The binder, a nanobody, covers a surface of nitrogen regulatory protein P-II (Terrabacteria group) that has two parts: a largely hydrophobic helical stretch with the loop that follows it, and a patch of strands edged by a glycine-rich loop. All structures and binding effects described here are computed, and none has been measured.

Target sequence: MIQAILTIVEKGHAEEVIDAAVQAGSHGGTIINARGSGVHETATLFGMGIEPEKELVMILADQANTPQIVDTIYETLDLRQPGNGIVFVQNTTRVRGLYQPTE

Starting nanobody: QVQLVETGGGLVQAGGSLRLSCAASGNLSGLEIMGWFRQAPGKQRELVAAISRGGSTNYADSVKGRFTISRDNTKGSVYLQMNSLKPEDTAVYYCAALFLISVLGAQVYWGRGTQVTVSS

Backbone model:
């Protein structure tokens, strides 16, 4: 089963996610520019800024490889710290457009 | 669940001083910004002062030079030293805290407020 590994980090950190994932056996991922909403507006209540720009990294992986990829991302980006990022996994039900090297 | 408890309010003569304290209870992970707001009768709640985990501060123009905010990150506590108090400072003072839930989310918690009354 193909799973989508989704990692959200502050702008400028997406390459670290990809590097960690590739080290753990991934073939790379897609970086999506994003903006956090709510956090920035909430901080302006205090007259203070929190960087709203985020990057989302999407990595497709076979479920057998997902735990190793997630663990390597978690440790490398130190996701124990609130605000460094979040990683989560979603199952897919149908995927088209993947390279299938065996025939 | 996080709760904020304010102490230190009261009645004081103009020119006097008060020190407000606020302590956050519960899990302090993600506590990023703490601050003080005030609301006088018939007016909207306004920011008084805020301080980040890293020590950056912001003050309302009306209190600059008279009020000092500080925090103890270990205790999850924030303090407001209010000097040279004026009748215009009379209000209910609310502690507020911003927690980062994740890179994507934040939650603000509010205290119940403490009354500060400055007599002329």
């Amino acid at each position: 089963m193909i799973q989508a590994i989704l990692t959200i980090v502050e702008k400028g950190h997406a390459e670290e996610v990809i590097d960690a994932a590739v080290q753990a056996g991934s073939h790379g991922g897609t970086i999506i520019n994003a903006r956090g909403s709510g956090v920035h507006e909430t901080a302006t209540l205090f007259g203070m800024g929190i960087e709203p720009e985020k990057e989302l990294v999407m990595i497709l992986a076979d479920q057998a490889n997902t735990p190793q990829i997630v663990d390597t991302i978690y440790e490398t980006l130190d996701l124990r710290q609130p605000g460094n990022g979040i990683v989560f996994v979603q199952n897919t039900t149908r995927v088209r457009g993947l390279y299938q090297p065996t025939e | 669940q996080v709760q904020l408890v304010e102490t230190g309010g009261g009645l004081v003569q103009a020119g006097g001083s008060l020190r407000l304290s606020c302590a956050a209870s519960g899990n302090l992970s993600g506590l990023e910004i703490m601050g003080w707001f005030r609301q006088a009768p018939g007016k909207q709640r306004e920011l008084v002062a805020a301080i980040s985990r890293g020590g950056s501060t912001n003050y309302a123009d009306s209190v600059k030079g008279r009020f000092t905010i500080s925090r103890d990150n270990t205790k999850g506590s924030v303090y407001l030293q209010m000097n040279s108090l004026k009748p215009e400072d009379t209000a209910v003072y609310y502690c507020a805290a911003l927690f980062l839930i994740s890179v994507l989310g934040a939650q603000v918690y509010w205290g119940r407020g403490t009354q500060v009354t400055v007599s002329s």

Numbering is sequential along each chain and does not follow an antibody scheme. In the starting model, binder residues Ile33, Phe37, Leu47, Ala50, Ala96, Leu98 and Val108 surround target Phe46, while Val103 and Leu104 of CDR3 reach the strands at target Ile8. Each design is made from and compared with the template, meaning the best design so far.

I33F/N58P/V103L is predicted to be neutral, so the starting sequence remains the template. In CDR1, Phe33 keeps target Phe46 and Met48 and adds Ala43 and Ile50, while Leu103 in CDR3 adds target Val9. In CDR2, however, Pro58 cannot donate the hydrogen bonds that Asn58 makes to the target backbone at Phe46 and Gly47. Gains and losses may cancel.

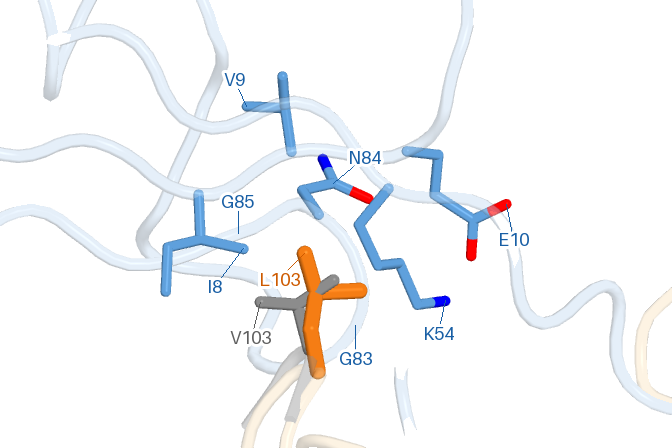
V103L beside target Ile8, Val9 and Lys54, with the old side chain gray, the new one orange and target residues blue. These views use one predicted model apiece and draw its polar contacts as dashes; the text follows the consensus of the predictions, so the two can differ.

G35M/I51M ranks far worse and is discarded. In the template, Gly35 (CDR1) only grazes target Phe46, as Ile51 (CDR2) does target Met48. The variant cannot be placed reliably, so its contacts are unknown. A methionine in place of glycine could crowd the space for Phe46, though neither substitution is tested alone.

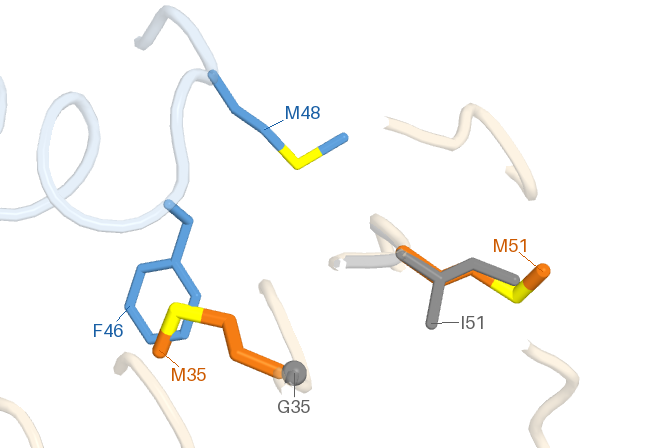
G35M/I51M laid onto the template's pose, with target Phe46 and Met48.

E32F/L104K is expected to reduce affinity and is not kept. Glu32 in CDR1 has no consistent partner, whereas Leu104 rests against target Ile8. A charged lysine may suit that nonpolar neighbour poorly, but the variant's pose is uncertain and Phe32 could also be responsible.

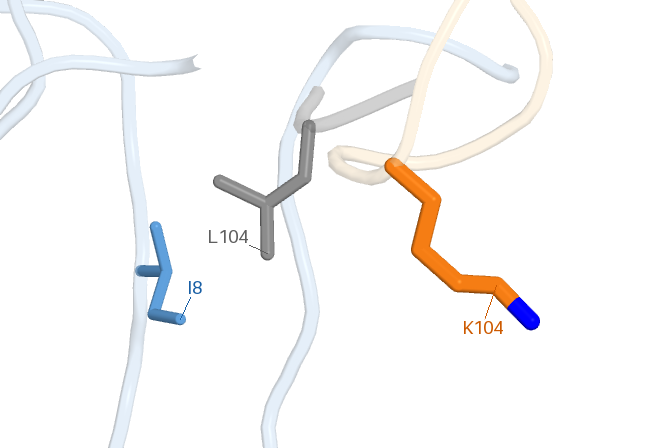
L104K next to target Ile8.

V103I is predicted to be beneficial and becomes the template. The CDR3 valine lies against target Ile8, Lys54, Gly83 and Gly85. Isoleucine gives up Gly83 but adds Val9, Glu10 and Ile86, and its backbone forms a hydrogen bond with that of target Pro82. The extra carbon seems to fill the space over the strands more fully while preserving valine's β-branched shape.

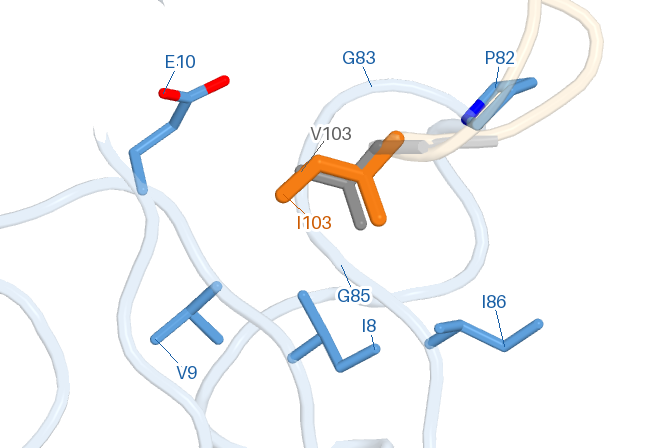
V103I among target Ile8, Val9, Glu10, Pro82 and Ile86.

With I103L, the design is predicted to bind worse, so Ile103 stays. Leucine retains target Ile8, Val9, Lys54 and Gly85 but loses Glu10, Ile86 and the hydrogen bond to Pro82. Binder Ser52 also parts from target Met48. Since leucine and isoleucine are isomers, the position of the branch probably matters more here than bulk.

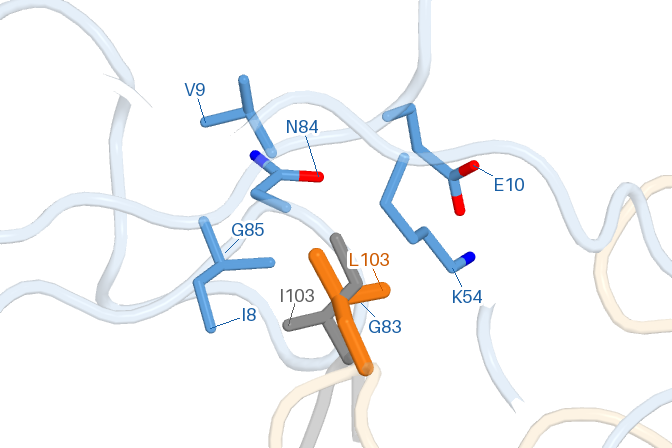
I103L with target Ile8, Val9, Glu10 and Lys54.

S29N/G105I ranks better, and both substitutions are carried forward. Ser29 in CDR1 hardly reaches target Pro82, whereas the longer Asn29 lies against it and hydrogen-bonds to the backbone of target Arg80. Position 105 in CDR3 only brushes target Val39, before and after. The contacts suggest that an amide suits this loop's backbone, but the contribution of Asn29 is not isolated.

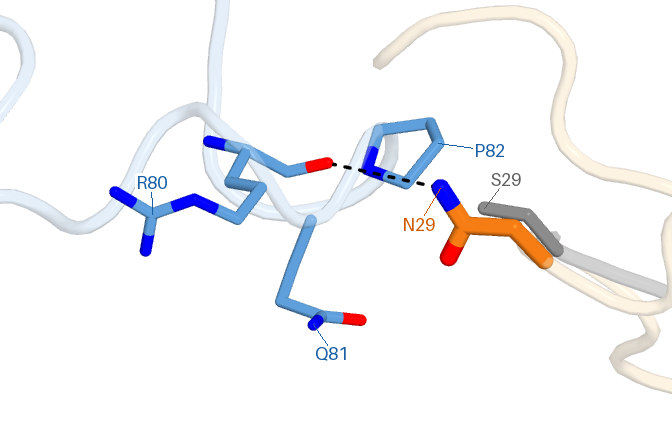
S29N beside target Arg80, Gln81 and Pro82.

I33K/S102T is predicted to be deleterious, leaving the template unchanged. Lys33 still meets target Phe46 and Met48 but trades Ala43 for Ile50, and binder Ser52 loses Met48. Position 102 in CDR3 stays at the fringe of target Pro82. One plausible cost is the placement of a charge among nonpolar side chains.

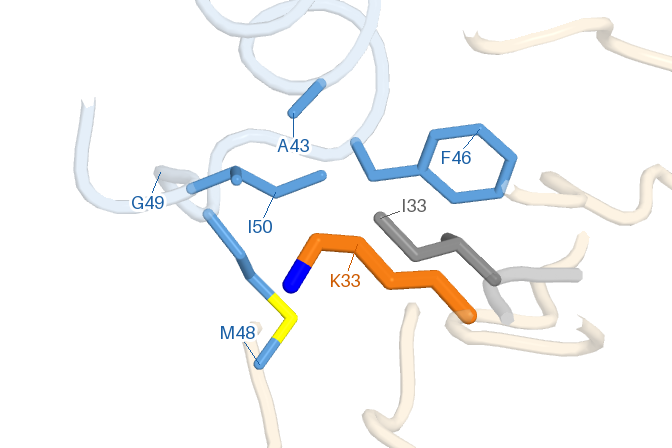
I33K among target Ala43, Phe46, Met48 and Ile50.

I33G/A106I is expected to reduce affinity sharply and is dropped. Glycine removes the side chain that covers target Ala43, Phe46 and Met48, while Ile106 in CDR3 meets target Val39 and Thr42 just as alanine does. The losses spread: framework Phe37 leaves target Leu45, framework Leu47 leaves target Phe46, and binder Asn58 loses its hydrogen bond to Phe46. A cavity at position 33 may loosen the whole cluster, although added bulk at 106 could contribute.

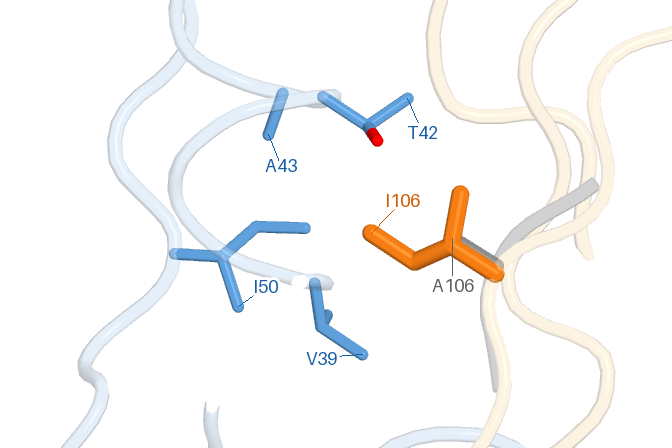
A106I with target Val39, Thr42, Ala43 and Ile50.

I51V ranks about the same and is not adopted. Either side chain at this CDR2 position makes only glancing contact with target Met48, so trimming a carbon probably changes little at the interface.

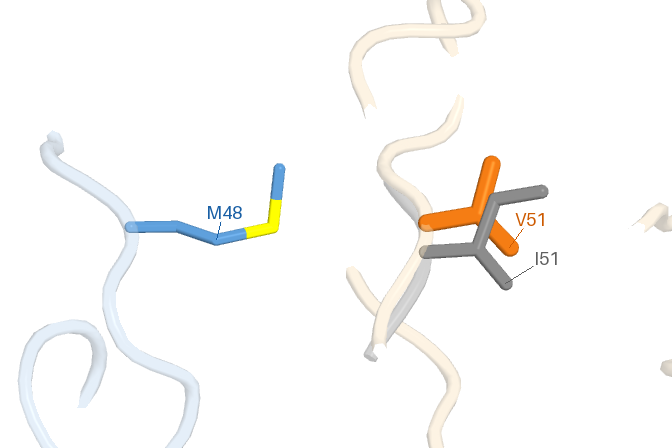
I51V near target Met48.

For A97V the prediction is neutral, and the template keeps alanine. This CDR3 position remains marginal to target Phe46. Elsewhere, binder Ile103 gains target Gly83 while binder Asn29 slips off target Pro82, shifts that may offset each other.

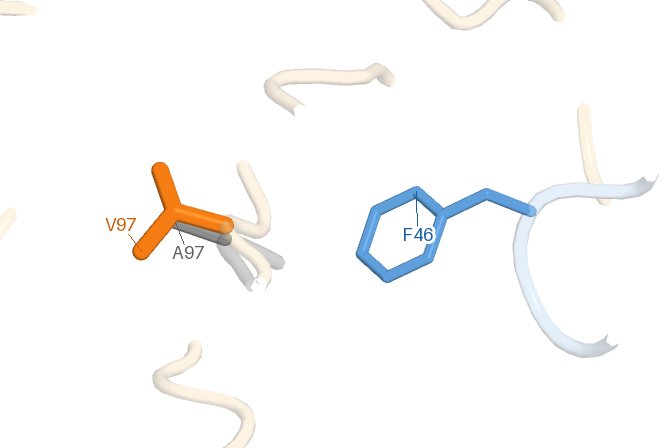
A97V near target Phe46.

L100F/I105P is predicted to bind far worse and is set aside. In the template's CDR3, Leu100 sits against target Gly83 and Ile105 skims target Val39. No dependable pose emerges for the variant. Proline might distort the loop that carries Ile103, or the phenyl ring might not fit, but the contacts cannot decide between these.

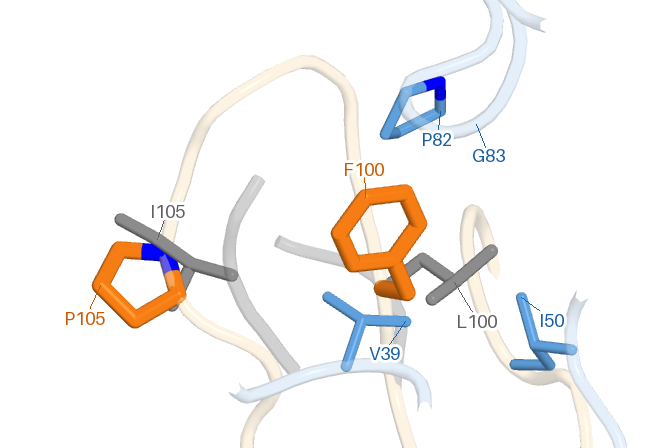
L100F/I105P laid onto the template's pose, with target Val39, Ile50, Pro82 and Gly83.

E32L/S52I is expected to enhance affinity and gives the new template. In CDR2, Ile52 replaces a small hydroxyl side chain against target Met48, and in CDR1, Leu32 remains as peripheral to target Ile50 as the glutamate. Binder Leu100 also gains target Val39. Both substitutions put hydrocarbon near nonpolar target residues, a likely advantage that cannot be assigned to either alone.

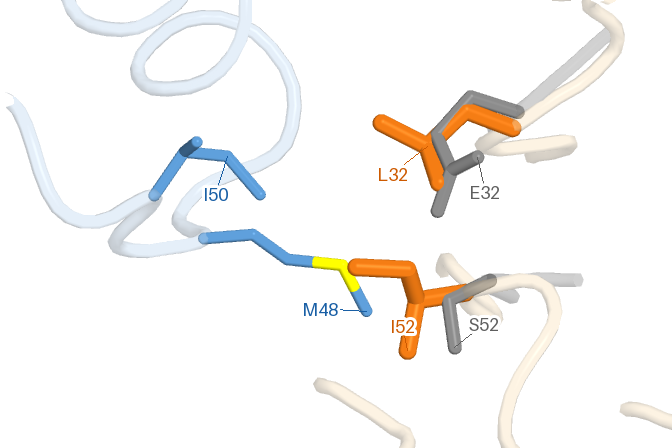
E32L/S52I with target Met48 and Ile50.

G30N/L104T ranks level with the template, which is retained. Asn30 in CDR1 settles against target Pro82, which glycine scarcely reaches. Thr104 leaves target Ile8 for Gly36 and Lys54 and makes a main-chain hydrogen bond with target Val39. These gains may be balanced by losses, as binder Ile52 and Asn58 both lose target Met48 and Ile103 loses target Ile86.

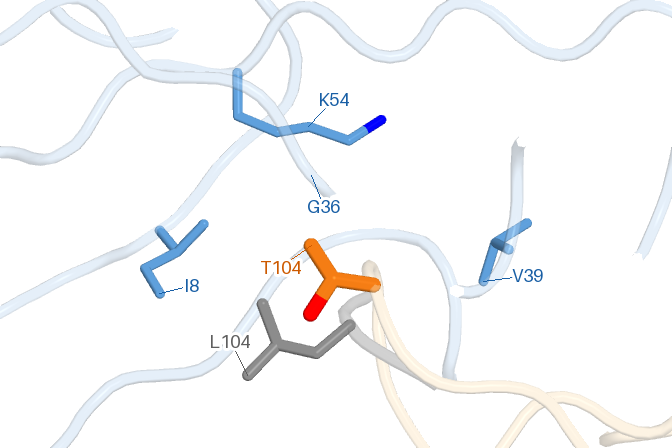
L104T with target Ile8, Gly36, Val39 and Lys54.

I51E/S56I/N58I, all in CDR2, is predicted to be deleterious and is not carried forward. Positions 51 and 56 stay at the edge of target Met48. Ile58 keeps contact with Met48, but its side chain cannot replace the asparagine's hydrogen bond to the target Phe46 backbone, and binder Ile33 loses target Ala43. The missing bond is a plausible cause, as is a charge at position 51, which usually faces the nanobody's core.

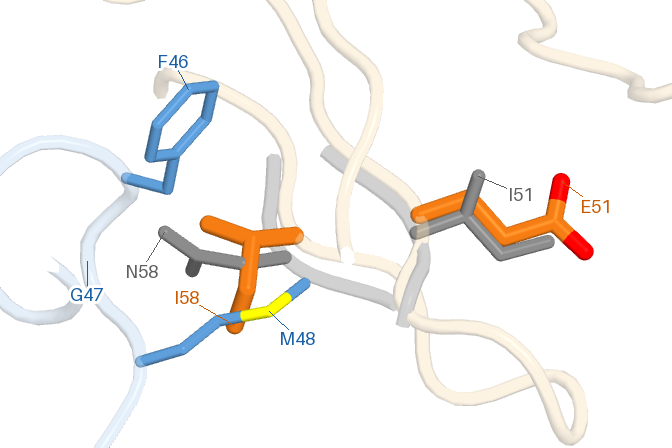
N58I and I51E beside target Phe46, Gly47 and Met48.

L104T alone is predicted to be neutral, and the template stands. Threonine exchanges target Ile8 for Lys54, here without the hydrogen bond to target Val39. Binder Asn58, Ile103 and Val108 lose target Met48, Ile86 and Leu45, respectively. The leucine's contact with Ile8 therefore appears dispensable.

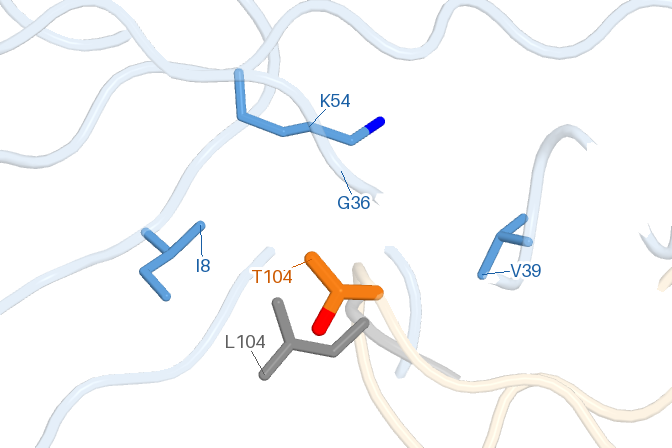
L104T beside target Ile8, Gly36, Val39 and Lys54.

G30N/A97V/L104T ranks better and becomes the template. Asn30 again rests on target Pro82, and Thr104 leaves target Ile8 for Gly36, Lys54 and the main-chain hydrogen bond with Val39. Val97 remains marginal to target Phe46. Binder Asn58 still loses target Met48 and Ile103 loses target Ile86, but Ile52 now keeps Met48, and Arg53 in CDR2 gains a hydrogen bond to the target Pro82 backbone. Because G30N/L104T is neutral, as is A97V on an earlier template, the benefit seems to depend on the combination. The valine's own contacts do not explain it.

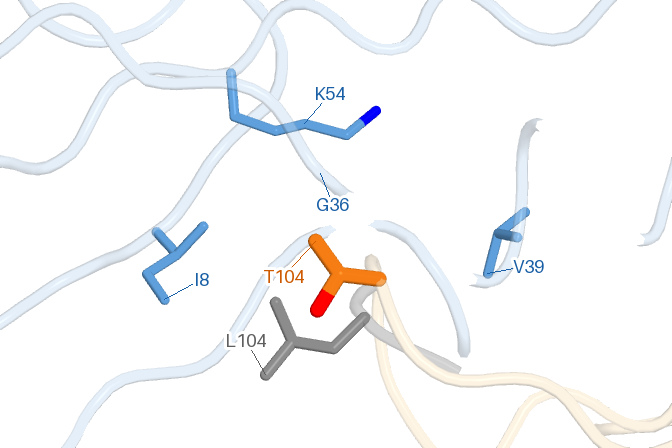
L104T among target Ile8, Gly36, Val39 and Lys54.

The best design overall carries S29N/G30N/E32L/S52I/A97V/V103I/L104T/G105I. It ranks far better than the starting nanobody, and its interface is modelled with confidence.

Final sequence: QVQLVETGGGLVQAGGSLRLSCAASGNLNNLLIMGWFRQAPGKQRELVAAIIRGGSTNYADSVKGRFTISRDNTKGSVYLQMNSLKPEDTAVYYCAVLFLISITIAQVYWGRGTQVTVSS

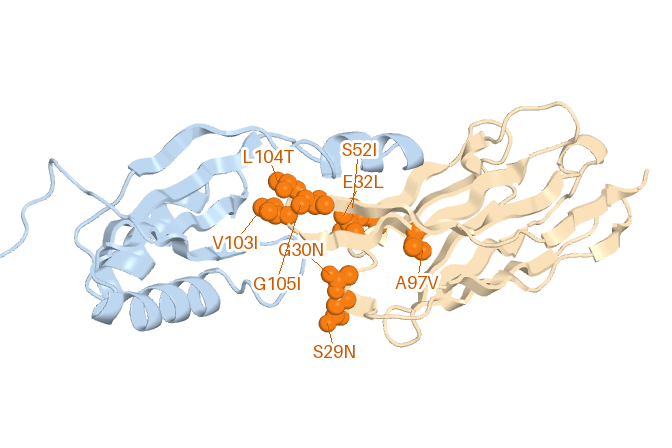
The final complex, with the target pale blue, the binder pale orange and side chains that differ from the start as orange spheres.

Against this target, the predictions favor a hydrophobic cradle for Leu45, Phe46 and Met48. The binder builds it from Ile33, Phe37, Leu47, Ala50, Ile52, Ala96, Leu98, Val108 and Trp110, with Asn58 hydrogen-bonding to the target backbone at its rim. Over the strands around target Ile8, they favor isoleucine at binder position 103 ahead of valine or leucine. Binder Leu100 and Ala106 cover target Val39, and position 104 accepts threonine, which is favored in company with Asn30 and Val97. The target loop around Pro82 suits polar partners, with binder Asn29 and Asn30 lying against the proline and Arg53 bonding to its backbone.

The predictions disfavor designs with lysine or glycine at binder position 33, lysine at 104, methionines at 35 and 51, Glu51 together with Ile58, or Phe100 together with Pro105. All of these come from designs with several substitutions, so the warnings apply most firmly to the combinations tried.